The target here is an endonuclease from Deinococcus, and the sequence used may be only one domain of it.

Target sequence: MAISLHQVQRIKEAYAAGELDPGIAQSAGVSIATAKRYRQKLGLKTNSVTALRGEEGEQLVAEAARARGLSVVMRPTNNDKSDFVIQGQRVDVKATMQLADGSWRFRLPRERRSFYGGYTYPKDYAADCELVVLVALRAFGAPDFYLLPTHDLPLDVRIRAGGPYDVIRNDWSLLDMHLLALSA

The binder is a 64-residue minibinder that meets the target with two helices.

Starting design: MKDSEFIEEHVADLQWLLRIYKSLLREAQASGNATDAEIQRLKDKVALIKRVLARVTRAVEAKQ

Predicted starting complex, target first:
Amino acid sequence: MAISLHQVQRIKEAYAAGELDPGIAQSAGVSIATAKRYRQKLGLKTNSVTALRGEEGEQLVAEAARARGLSVVMRPTNNDKSDFVIQGQRVDVKATMQLADGSWRFRLPRERRSFYGGYTYPKDYAADCELVVLVALRAFGAPDFYLLPTHDLPLDVRIRAGGPYDVIRNDWSLLDMHLLALSA
Amino acid sequence: MKDSEFIEEHVADLQWLLRIYKSLLREAQASGNATDAEIQRLKDKVALIKRVLARVTRAVEAKQ
Repeated sequence: MAISLHQVQRIKEAYAAGELDPGIAQSAGVSIATAKRYRQKLGLKTNSVTALRGEEGEQLVAEAARARGLSVVMRPTNNDKSDFVIQGQRVDVKATMQLADGSWRFRLPRERRSFYGGYTYPKDYAADCELVVLVALRAFGAPDFYLLPTHDLPLDVRIRAGGPYDVIRNDWSLLDMHLLALSA
Repeated sequence: MKDSEFIEEHVADLQWLLRIYKSLLREAQASGNATDAEIQRLKDKVALIKRVLARVTRAVEAKQ
């Protein structure tokens, strides 16, 4: 559907103010679908922090692993996105931005919504991947990386400078070429 | 109050990390595939986690 120049300008202004597609739609007087379509036509990436952090986290992990000489491969799966594989091990990546109190919180949910039916079902990290890489993002400065085996993985991980996970901060040795694959 | 709950979570997290790294060390020593350097890195990590756990445990007890 064609929209007016005024509506296009309103989309640009709402996006620049940080609004998500529903808010852009309200500001410009268009449907959410139209707001999304025109945002994409304008080459504007969503302001959704969750979607951007997922992509950013994987890119950062790939860059960090390659800088250390590790192999990074995207491997196709049947109905899912490609597996993220480092040194032959399947890796899941979770990234979050530092909270106001200086910590990072990683929720490793038991349930996951079905792609097709809107249902949720438990996620079993040990069945899906051997490692989780937690990416602690900062507004200023380099991210930190925490490699966790998926066996007996806690459901909620909170990281703080000086906290218990400092002992593994930026320790990539679980992906070292000669270390054993993690198993039950 | 919230800080005391956070400190108690530190102990549980360190205990979990210690169990994981002890298991990795045991597997590396038994497999014959790990290099001496890889085994030493795991030994050093286990020792580090033990020291940090002891320090945090003493700090929790001192606040009782």

Everything below, structures and outcomes alike, was computed: each mutant was judged from a predicted complex and how favorable its interface looked, and nothing was measured at the bench.

In the starting model, helix 1 of the binder did much of the work. Its Trp16 sat against the target's Leu148, Asp152, Leu153 and Pro154, and also hydrogen-bonded to the backbone of Asp152. Around it, His10, Asp13 and Leu14 touched the target's Pro164, Leu17 and Asp13 reached Tyr165, Ile20 met Pro149, and Tyr21 covered Ile168. Near the start of the helix, Phe6 lay on Arg158 and Arg160, while Arg19 paired with Asp152. Helix 2 added a greasy patch, Leu48, Ile49 and Val52, all on the target's Val167. Lys45 made a salt bridge to Asp171 and a hydrogen bond to the backbone of Val167, and Glu38 bonded to the backbone of His178.

Each mutant was built on the best design up to that point, which I'll call the parent.

## E27F

This substitution swapped a charged Glu for a bulky aromatic Phe toward the end of helix 1. I'd call E27F neutral for binding the target, going by the prediction, so the parent stayed as it was. Glu27 had no steady contact with the target. Phe27 did find one, lying against the target's Leu179. A new greasy contact would normally sound helpful, but this one probably added little at the edge of the interface.

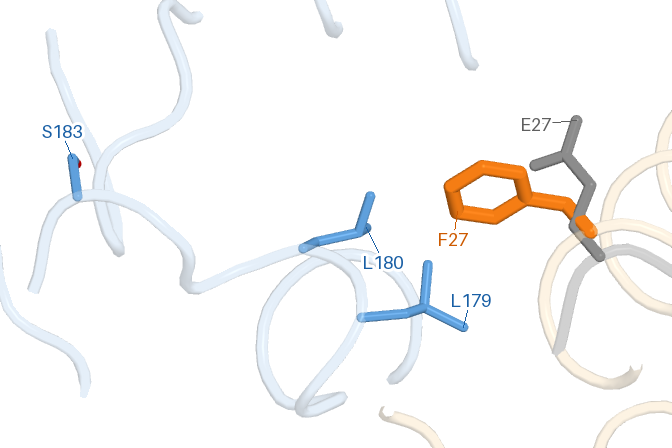
Close-up of E27F, with the old side chain in gray, the new one in orange and the target's Leu179, Leu180 and Ser183 in blue. Here and below, any dashes link polar atoms that lie close in one sampled model; the text follows the consensus of the predictions, so the two can differ.

## H10L

Here His10, in the first half of helix 1, became Leu: similar in reach, but with no polar group. Were the binder to take on H10L, the expected result would be a loss of binding, and the parent was kept. Both side chains rested on the target's Pro164, so the listed contacts don't explain the drop. What they do show is that keeping the Pro164 contact wasn't enough by itself.

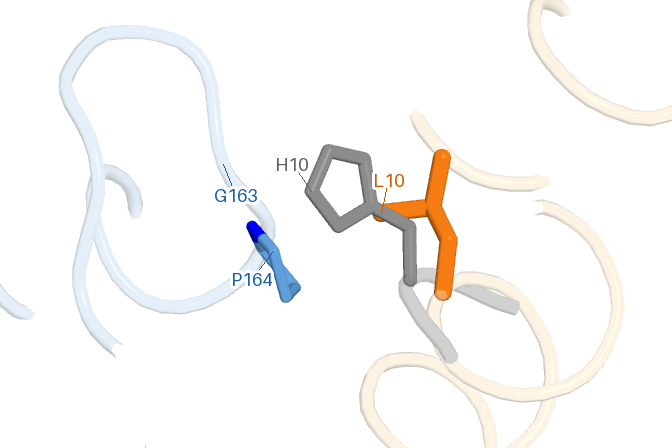
Close-up of H10L beside the target's Gly163 and Pro164.

## L14V

Leu14, one helical turn further along, was trimmed to the smaller Val. With L14V in place, the target was predicted to be engaged about as well as by the parent, which was retained. Val14 still touched the target's Pro164, just as Leu14 had, and the binder's neighboring Asp13 picked up a contact with Pro154. The likely reading is that a slightly smaller greasy side chain still covers this part of the proline surface.

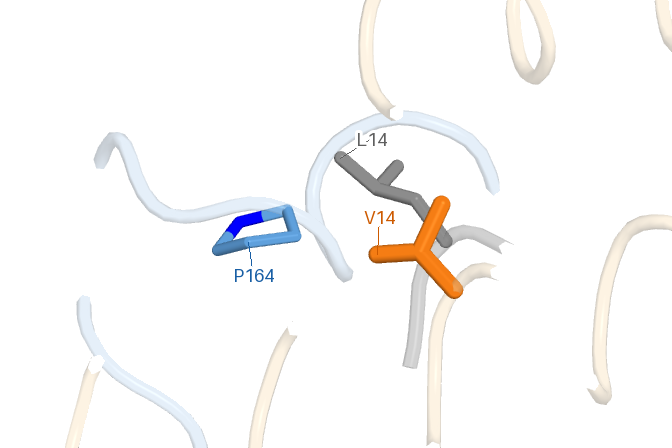
Close-up of L14V against the target's Pro164.

## K45R

On helix 2, Lys45 was replaced by Arg, which keeps the positive charge but carries a larger, flatter head group. Next to the parent, the binder carrying K45R was predicted to underperform in binding the target, so the substitution was dropped. The contacts give no clue why: Arg45 kept both the salt bridge to the target's Asp171 and the hydrogen bond to the backbone of Val167. Matching charge and matching partners evidently don't guarantee an equal prediction.

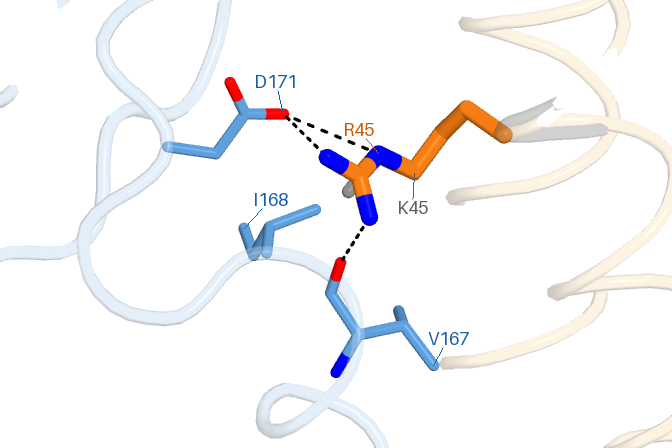
Close-up of K45R with the target's Val167, Ile168 and Asp171.

## F6T/Y21L

This mutant changed two aromatics on helix 1 at once, Phe6 to the small polar Thr and Tyr21 to the greasy but non-aromatic Leu. The binder bearing F6T/Y21L underperformed the parent by a wide margin in the predictions, and the parent carried on unchanged. In the parent, Phe6 covered the target's Arg158 and Arg160, and Tyr21 covered Ile168. The mutant's model was too uncertain to read new contacts from. Two aromatic surfaces were lost together, so the damage can't be assigned to either one from this mutant.

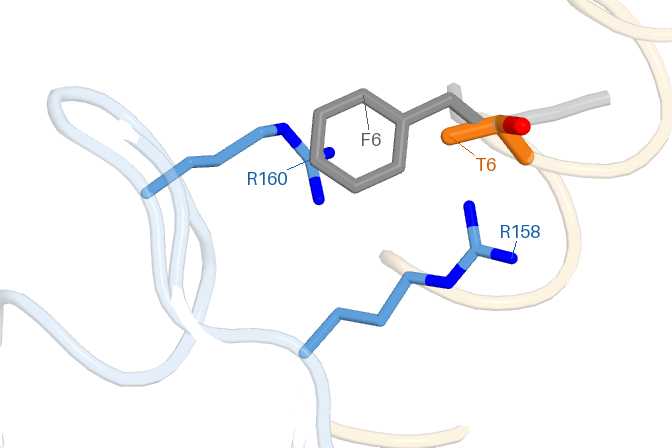
Close-up of F6T near the target's Arg158 and Arg160.

## H10F/L17G

Again two positions on helix 1 changed: His10 to the aromatic Phe, and Leu17 to Gly, which has no side chain at all. The H10F/L17G double substitution was predicted to reduce affinity for the target greatly, and it wasn't carried forward. His10 had been on the target's Pro164 and Leu17 on Tyr165. No reliable placement came out for the mutant, so its contacts can't be compared. Gly would remove Leu17's greasy surface and also tends to loosen a helix, which may have contributed, but Phe10 can't be cleared of blame.

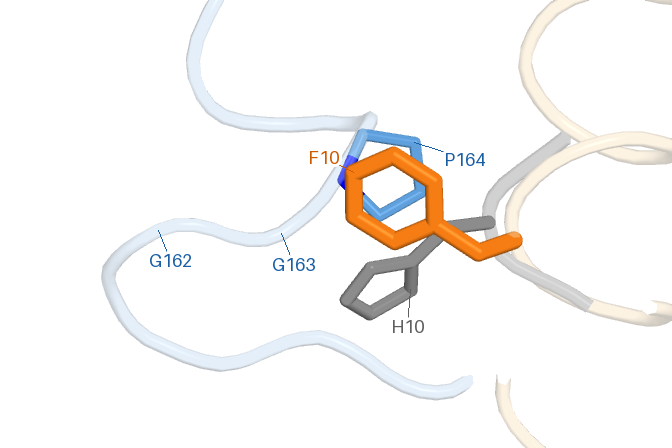
Close-up of H10F with the target's Gly162, Gly163 and Pro164.

## L17K/I20L

Leu17 turned up again, this time changed to the long, charged Lys, alongside Ile20 to Leu, a swap between two greasy side chains of equal size. I'd call L17K/I20L a clear loser for binding the target, as predicted, and the parent stayed put. Leu17 had touched the target's Tyr165, and Ile20 had touched Pro149. The model of the mutant wasn't dependable enough to say what replaced those contacts. Putting a charge where a greasy side chain had been is the more drastic of the two changes, so it's the likelier culprit, though this pair doesn't prove it.

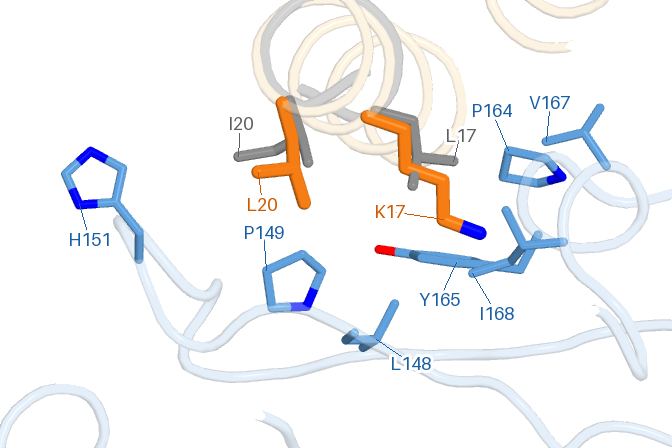
Close-up of L17K and I20L, with the variant laid onto the earlier design's pose, beside the target's Leu148, Pro149, His151, Pro164, Tyr165, Val167 and Ile168.

## Y21N

This one changed Tyr21 alone, to the small, polar Asn. Were the binder to take on Y21N, the predicted result would be a severe loss of binding, and the parent was kept. Tyr21 had lain against the target's Ile168, whereas Asn21 held no steady contact. Leu17 gained a touch on Pro164 and Glu27 one on Leu182, but those didn't make up for it. The probable cause is that Asn lacks the large aromatic surface that had covered the isoleucine.

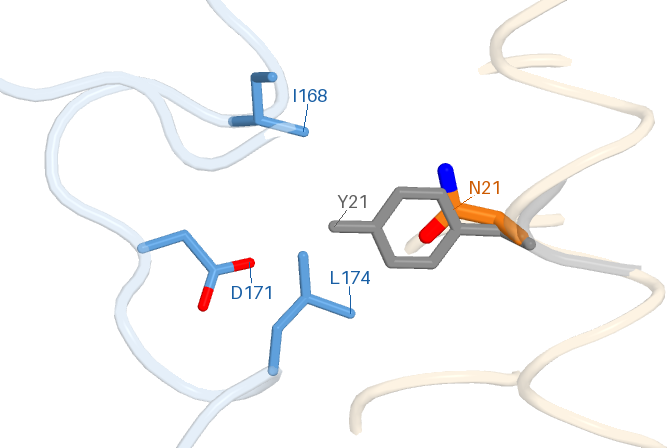
Close-up of Y21N with the target's Ile168, Asp171 and Leu174.

## V52M

Val52, further along helix 2, became Met, which is longer and more flexible but still greasy. With V52M in place, the target was predicted to be engaged about as well as by the parent, so nothing changed hands. Val52's contact with the target's Val167 went away, and so did that of the binder's Ile49. Met52 made only marginal contact with Gly162 and Gly163. The level result suggests that this edge of the greasy patch has some slack.

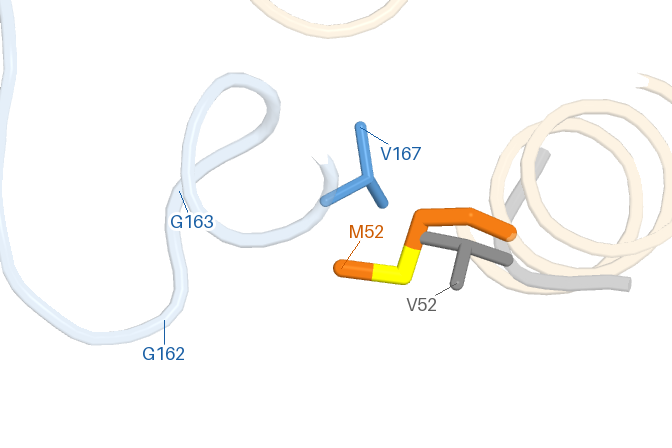
Close-up of V52M with the target's Gly162, Gly163 and Val167.

## W16F

Trp16, in the middle of helix 1, was replaced by Phe, a smaller aromatic with no polar group. The binder carrying W16F was predicted to outperform the parent in binding the target, so it became the new parent. On paper it gave things up: Trp16 had touched Leu148, Asp152, Leu153 and Pro154 and hydrogen-bonded to the backbone of Asp152, while Phe16 kept only Pro154. The contact list therefore doesn't explain the gain. One guess is that Trp was bulkier than this spot needed.

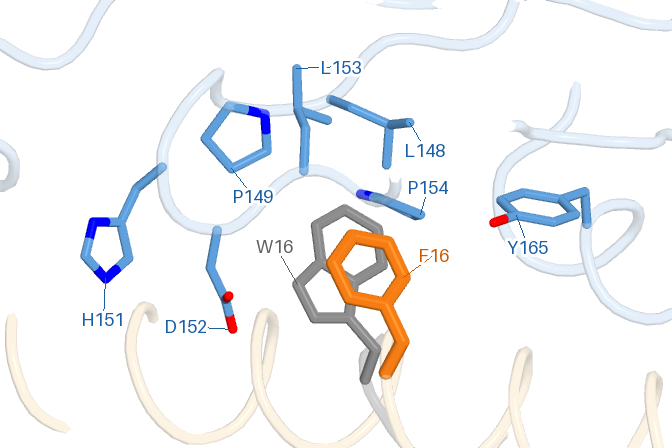
Close-up of W16F with the target's Leu148, Pro149, His151, Asp152, Leu153, Pro154 and Tyr165.

## F6G/Y21L

On the Phe16 parent, Phe6 was cut back to Gly and Tyr21 again became Leu. The binder bearing F6G/Y21L was predicted to fall far short of the parent, which stayed in place. Phe6's contact with the target's Arg160 was gone, and Leu21 sat on Val167 where Tyr21 had covered Ile168. The whole binder also shifted: Phe16, Leu17 and Leu24 found new contacts, while Leu42 lost Met177 and Leu48 lost Val167. Leu21 was still greasy, so a plausible reason is that it lacked Tyr's size and aromatic ring, but the Gly came along too and can't be separated out.

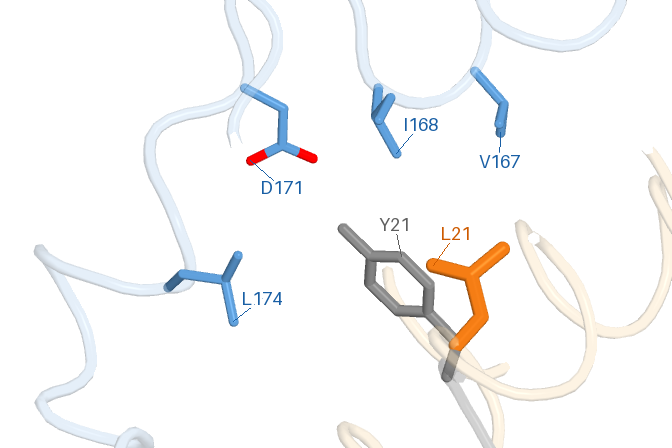
Close-up of Y21L with the target's Val167, Ile168, Asp171 and Leu174.

## H10N/I49Y

This mutant paired His10 to Asn, small and uncharged, with Ile49 to Tyr, a much larger side chain on helix 2. The H10N/I49Y pair was predicted to reduce affinity for the target severely, and the parent remained. His10 had rested on the target's Pro164 and Ile49 on Val167. The new complex was modelled too loosely to trust any contacts. A bulky Tyr may have been hard to fit where Ile had been, but with both positions altered that stays a guess.

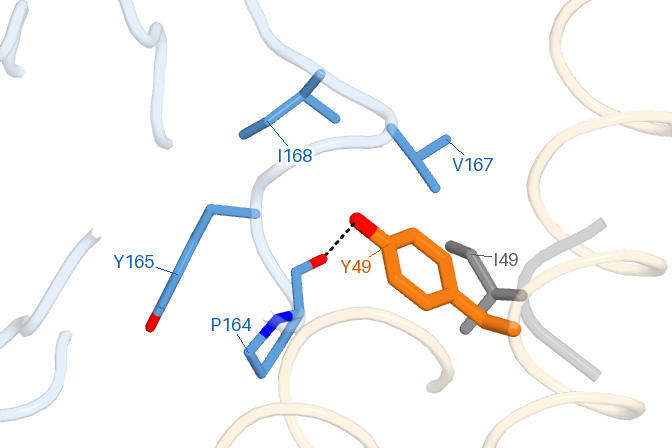
Close-up of I49Y with the target's Pro164, Tyr165, Val167 and Ile168.

## F6R/E27Q

Two helix 1 positions changed: Phe6 to the positively charged Arg, and Glu27 to its uncharged look-alike Gln. I'd call F6R/E27Q a winner for binding the target, in prediction at least, and it became the new parent. The contacts don't account for it. Phe6 had touched the target's Arg160, but Arg6 held nothing steadily, and position 27 had no steady contact before or after. Neither substitution can claim the gain, though the result does show that Phe6 could be given up in this setting.

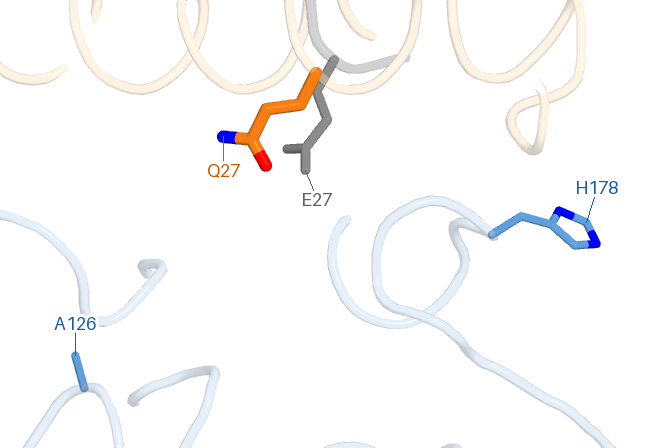
Close-up of E27Q with the target's Ala126 and His178.

## H10Q/L48W

His10 became Gln, polar but uncharged, and Leu48 on helix 2 became the much larger Trp. Were the binder to take on H10Q/L48W, the expected result would be a loss of binding, so the parent was retained. Gln10 held on to the target's Pro164 but lost Gly163, and Trp48 still sat on Val167, as Leu48 had. Trp's extra bulk may have been a poor fit on helix 2, but the pairing leaves that open.

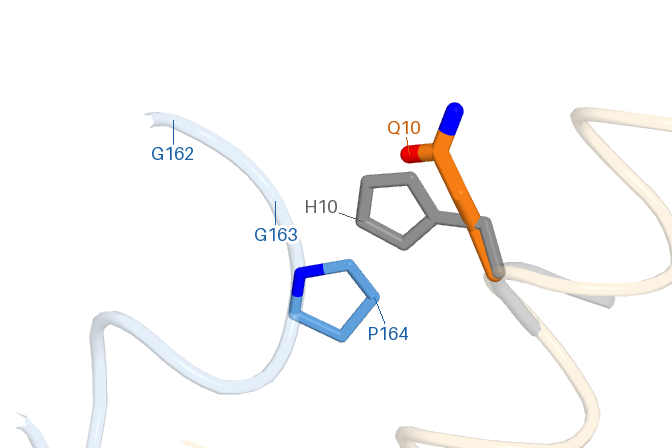
Close-up of H10Q with the target's Gly162, Gly163 and Pro164.

## E38D

Glu38, near the start of helix 2, was shortened to Asp with its negative charge intact. With E38D in place, the target was predicted to be engaged about as well as by the parent, which was kept. Asp38 preserved the hydrogen bonds to His178, both to its backbone and to its side chain, and the contact with Met177. The binder's Arg41 also gained a salt bridge to Asp176. The likely reason for the tie is that the same acidic group still reached the same partners.

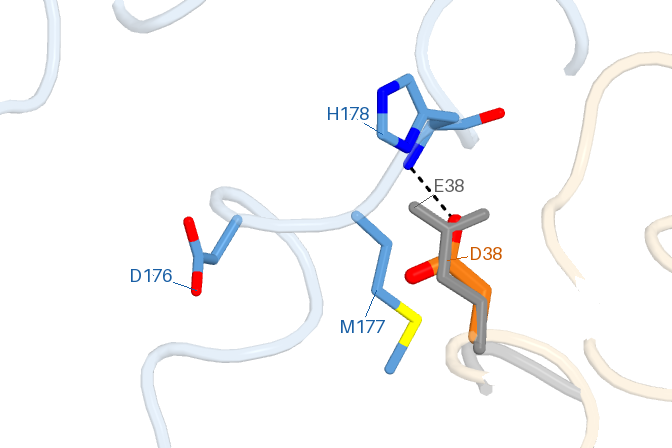
Close-up of E38D with the target's Asp176, Met177 and His178.

## H10D

Position 10 was changed on its own again, this time from His to the negatively charged Asp. The binder carrying H10D was predicted to outperform the parent in binding the target, and it took over as the new parent. His10 had touched Gly163 and Pro164. Asp10 kept Pro164 and added a salt bridge to the target's Arg160, while Phe16 regained Leu153. Opposite charges attract, so the new pairing with Arg160 is the natural explanation.

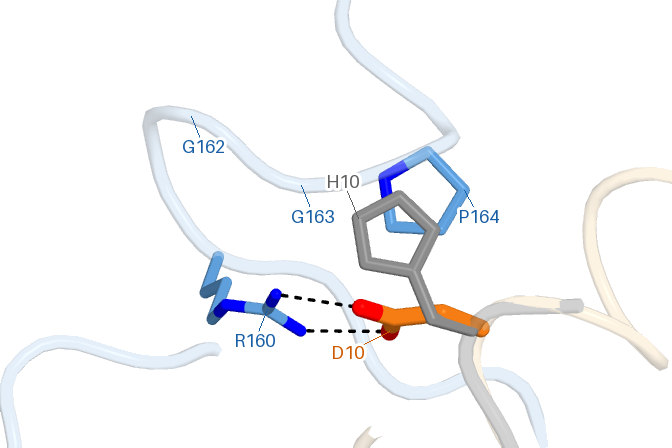
Close-up of H10D with the target's Arg160, Gly162, Gly163 and Pro164.

## F16Y/K45M

Phe16 became Tyr, which adds a hydroxyl, and Lys45 became Met, which drops the charge. The binder bearing F16Y/K45M was predicted to perform about like the parent, so the parent stayed. Tyr16 swapped Leu153 for Tyr165 while keeping Pro154. Met45 gave up the salt bridge to Asp171 and the hydrogen bond to Val167's backbone, but rested on Val167 instead. Elsewhere, Arg19 paired with Asp152 and Ile49 left Val167. Greasy contact may have offset the lost polar ones, or one substitution may have masked the other.

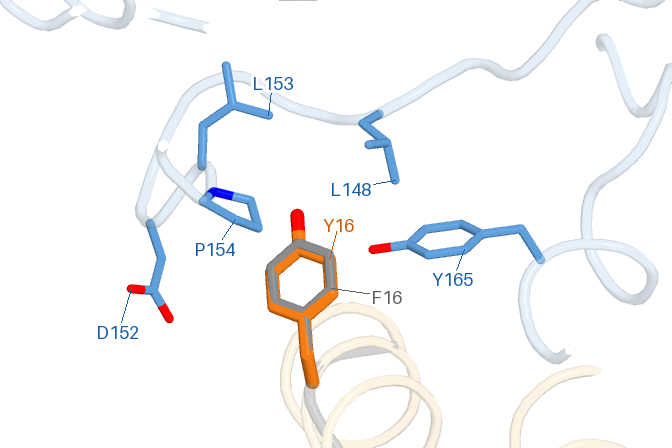
Close-up of F16Y with the target's Leu148, Asp152, Leu153, Pro154 and Tyr165.

## S31L

Finally, Ser31, at the far end of helix 1, became the larger, greasy Leu. The S31L substitution was predicted to be roughly neutral with respect to affinity for the target, and the parent was left alone. Ser31 had no steady contact. Leu31 reached the target's Ala181, and Arg19 gained a salt bridge to Asp152. Ala181 is small and offers little surface, which may be why the extra contact hardly registered.

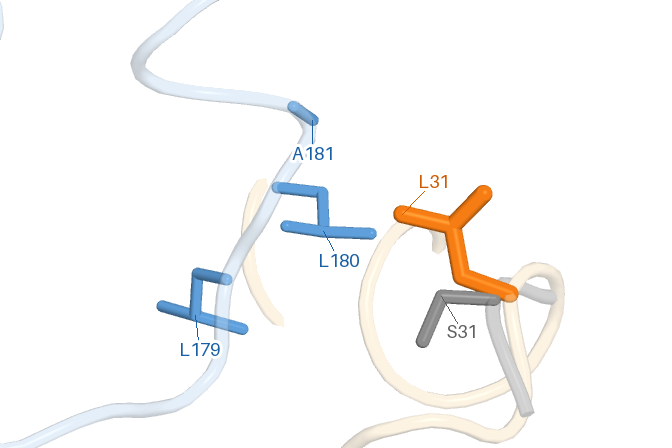
Close-up of S31L with the target's Leu179, Leu180 and Ala181.

## The best design

The best design was therefore the starting binder with F6R/H10D/W16F/E27Q, predicted to be far better than the start.

Final design: MKDSERIEEDVADLQFLLRIYKSLLRQAQASGNATDAEIQRLKDKVALIKRVLARVTRAVEAKQ

Its interface was modelled with confidence. Asp10 paired with the target's Arg160, Phe16 sat on Leu153 and Pro154, and Tyr21 still covered Ile168. Lys45 kept both of its polar contacts. One oddity remained: Arg6 lay close to Arg160, a like charge, so that position may not be ideal yet.

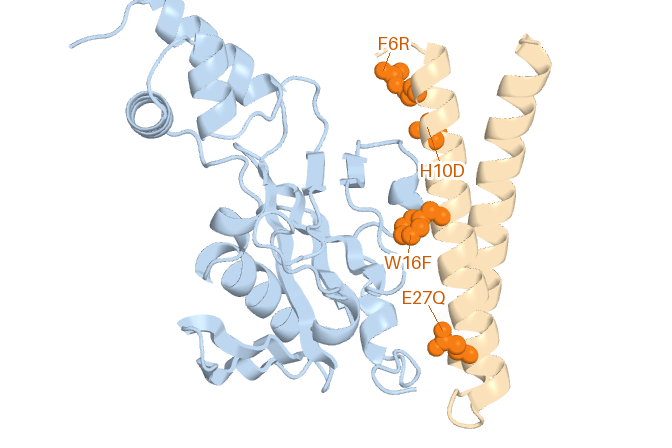
The whole final complex, with the target in pale blue, the binder in pale orange and the side chains that differ from the start as orange spheres.

## What this target wants from a binder

The predictions favor a large aromatic at position 21, over the target's Ile168. Asn there was badly predicted on its own, and Leu did no better in two mutants that also changed Phe6. Position 17 looks like a place for a greasy side chain near Tyr165: Gly and Lys both came with large losses, though always with a partner substitution.

At position 10, the predictions favor a negative charge that can reach Arg160. Leu alone was worse, and Phe, Asn and Gln all appeared in losing pairs. At position 16, Phe was favored over Trp, and Tyr held level when paired with K45M. Position 14 only seems to need a modest greasy side chain on Pro164, since Val matched Leu.

On helix 2, keep greasy side chains facing Val167 and be wary of big aromatics at 48 and 49, although both were tested only alongside changes at position 10. Position 52 tolerated Met. An acid at 38 suits His178, and Asp served as well as Glu. At 45, Lys was favored over Arg, but the level result with Met, seen only beside F16Y, leaves the value of its salt bridge unsettled.

Positions 27 and 31 seem to matter less: extra greasy bulk there found new contacts without a predicted gain. That's the broader lesson too. Adding contacts didn't reliably help, and W16F was favored despite losing several, so it makes sense to protect Tyr21 first, match the charge on Arg160, and treat the contact count as a clue, not a verdict.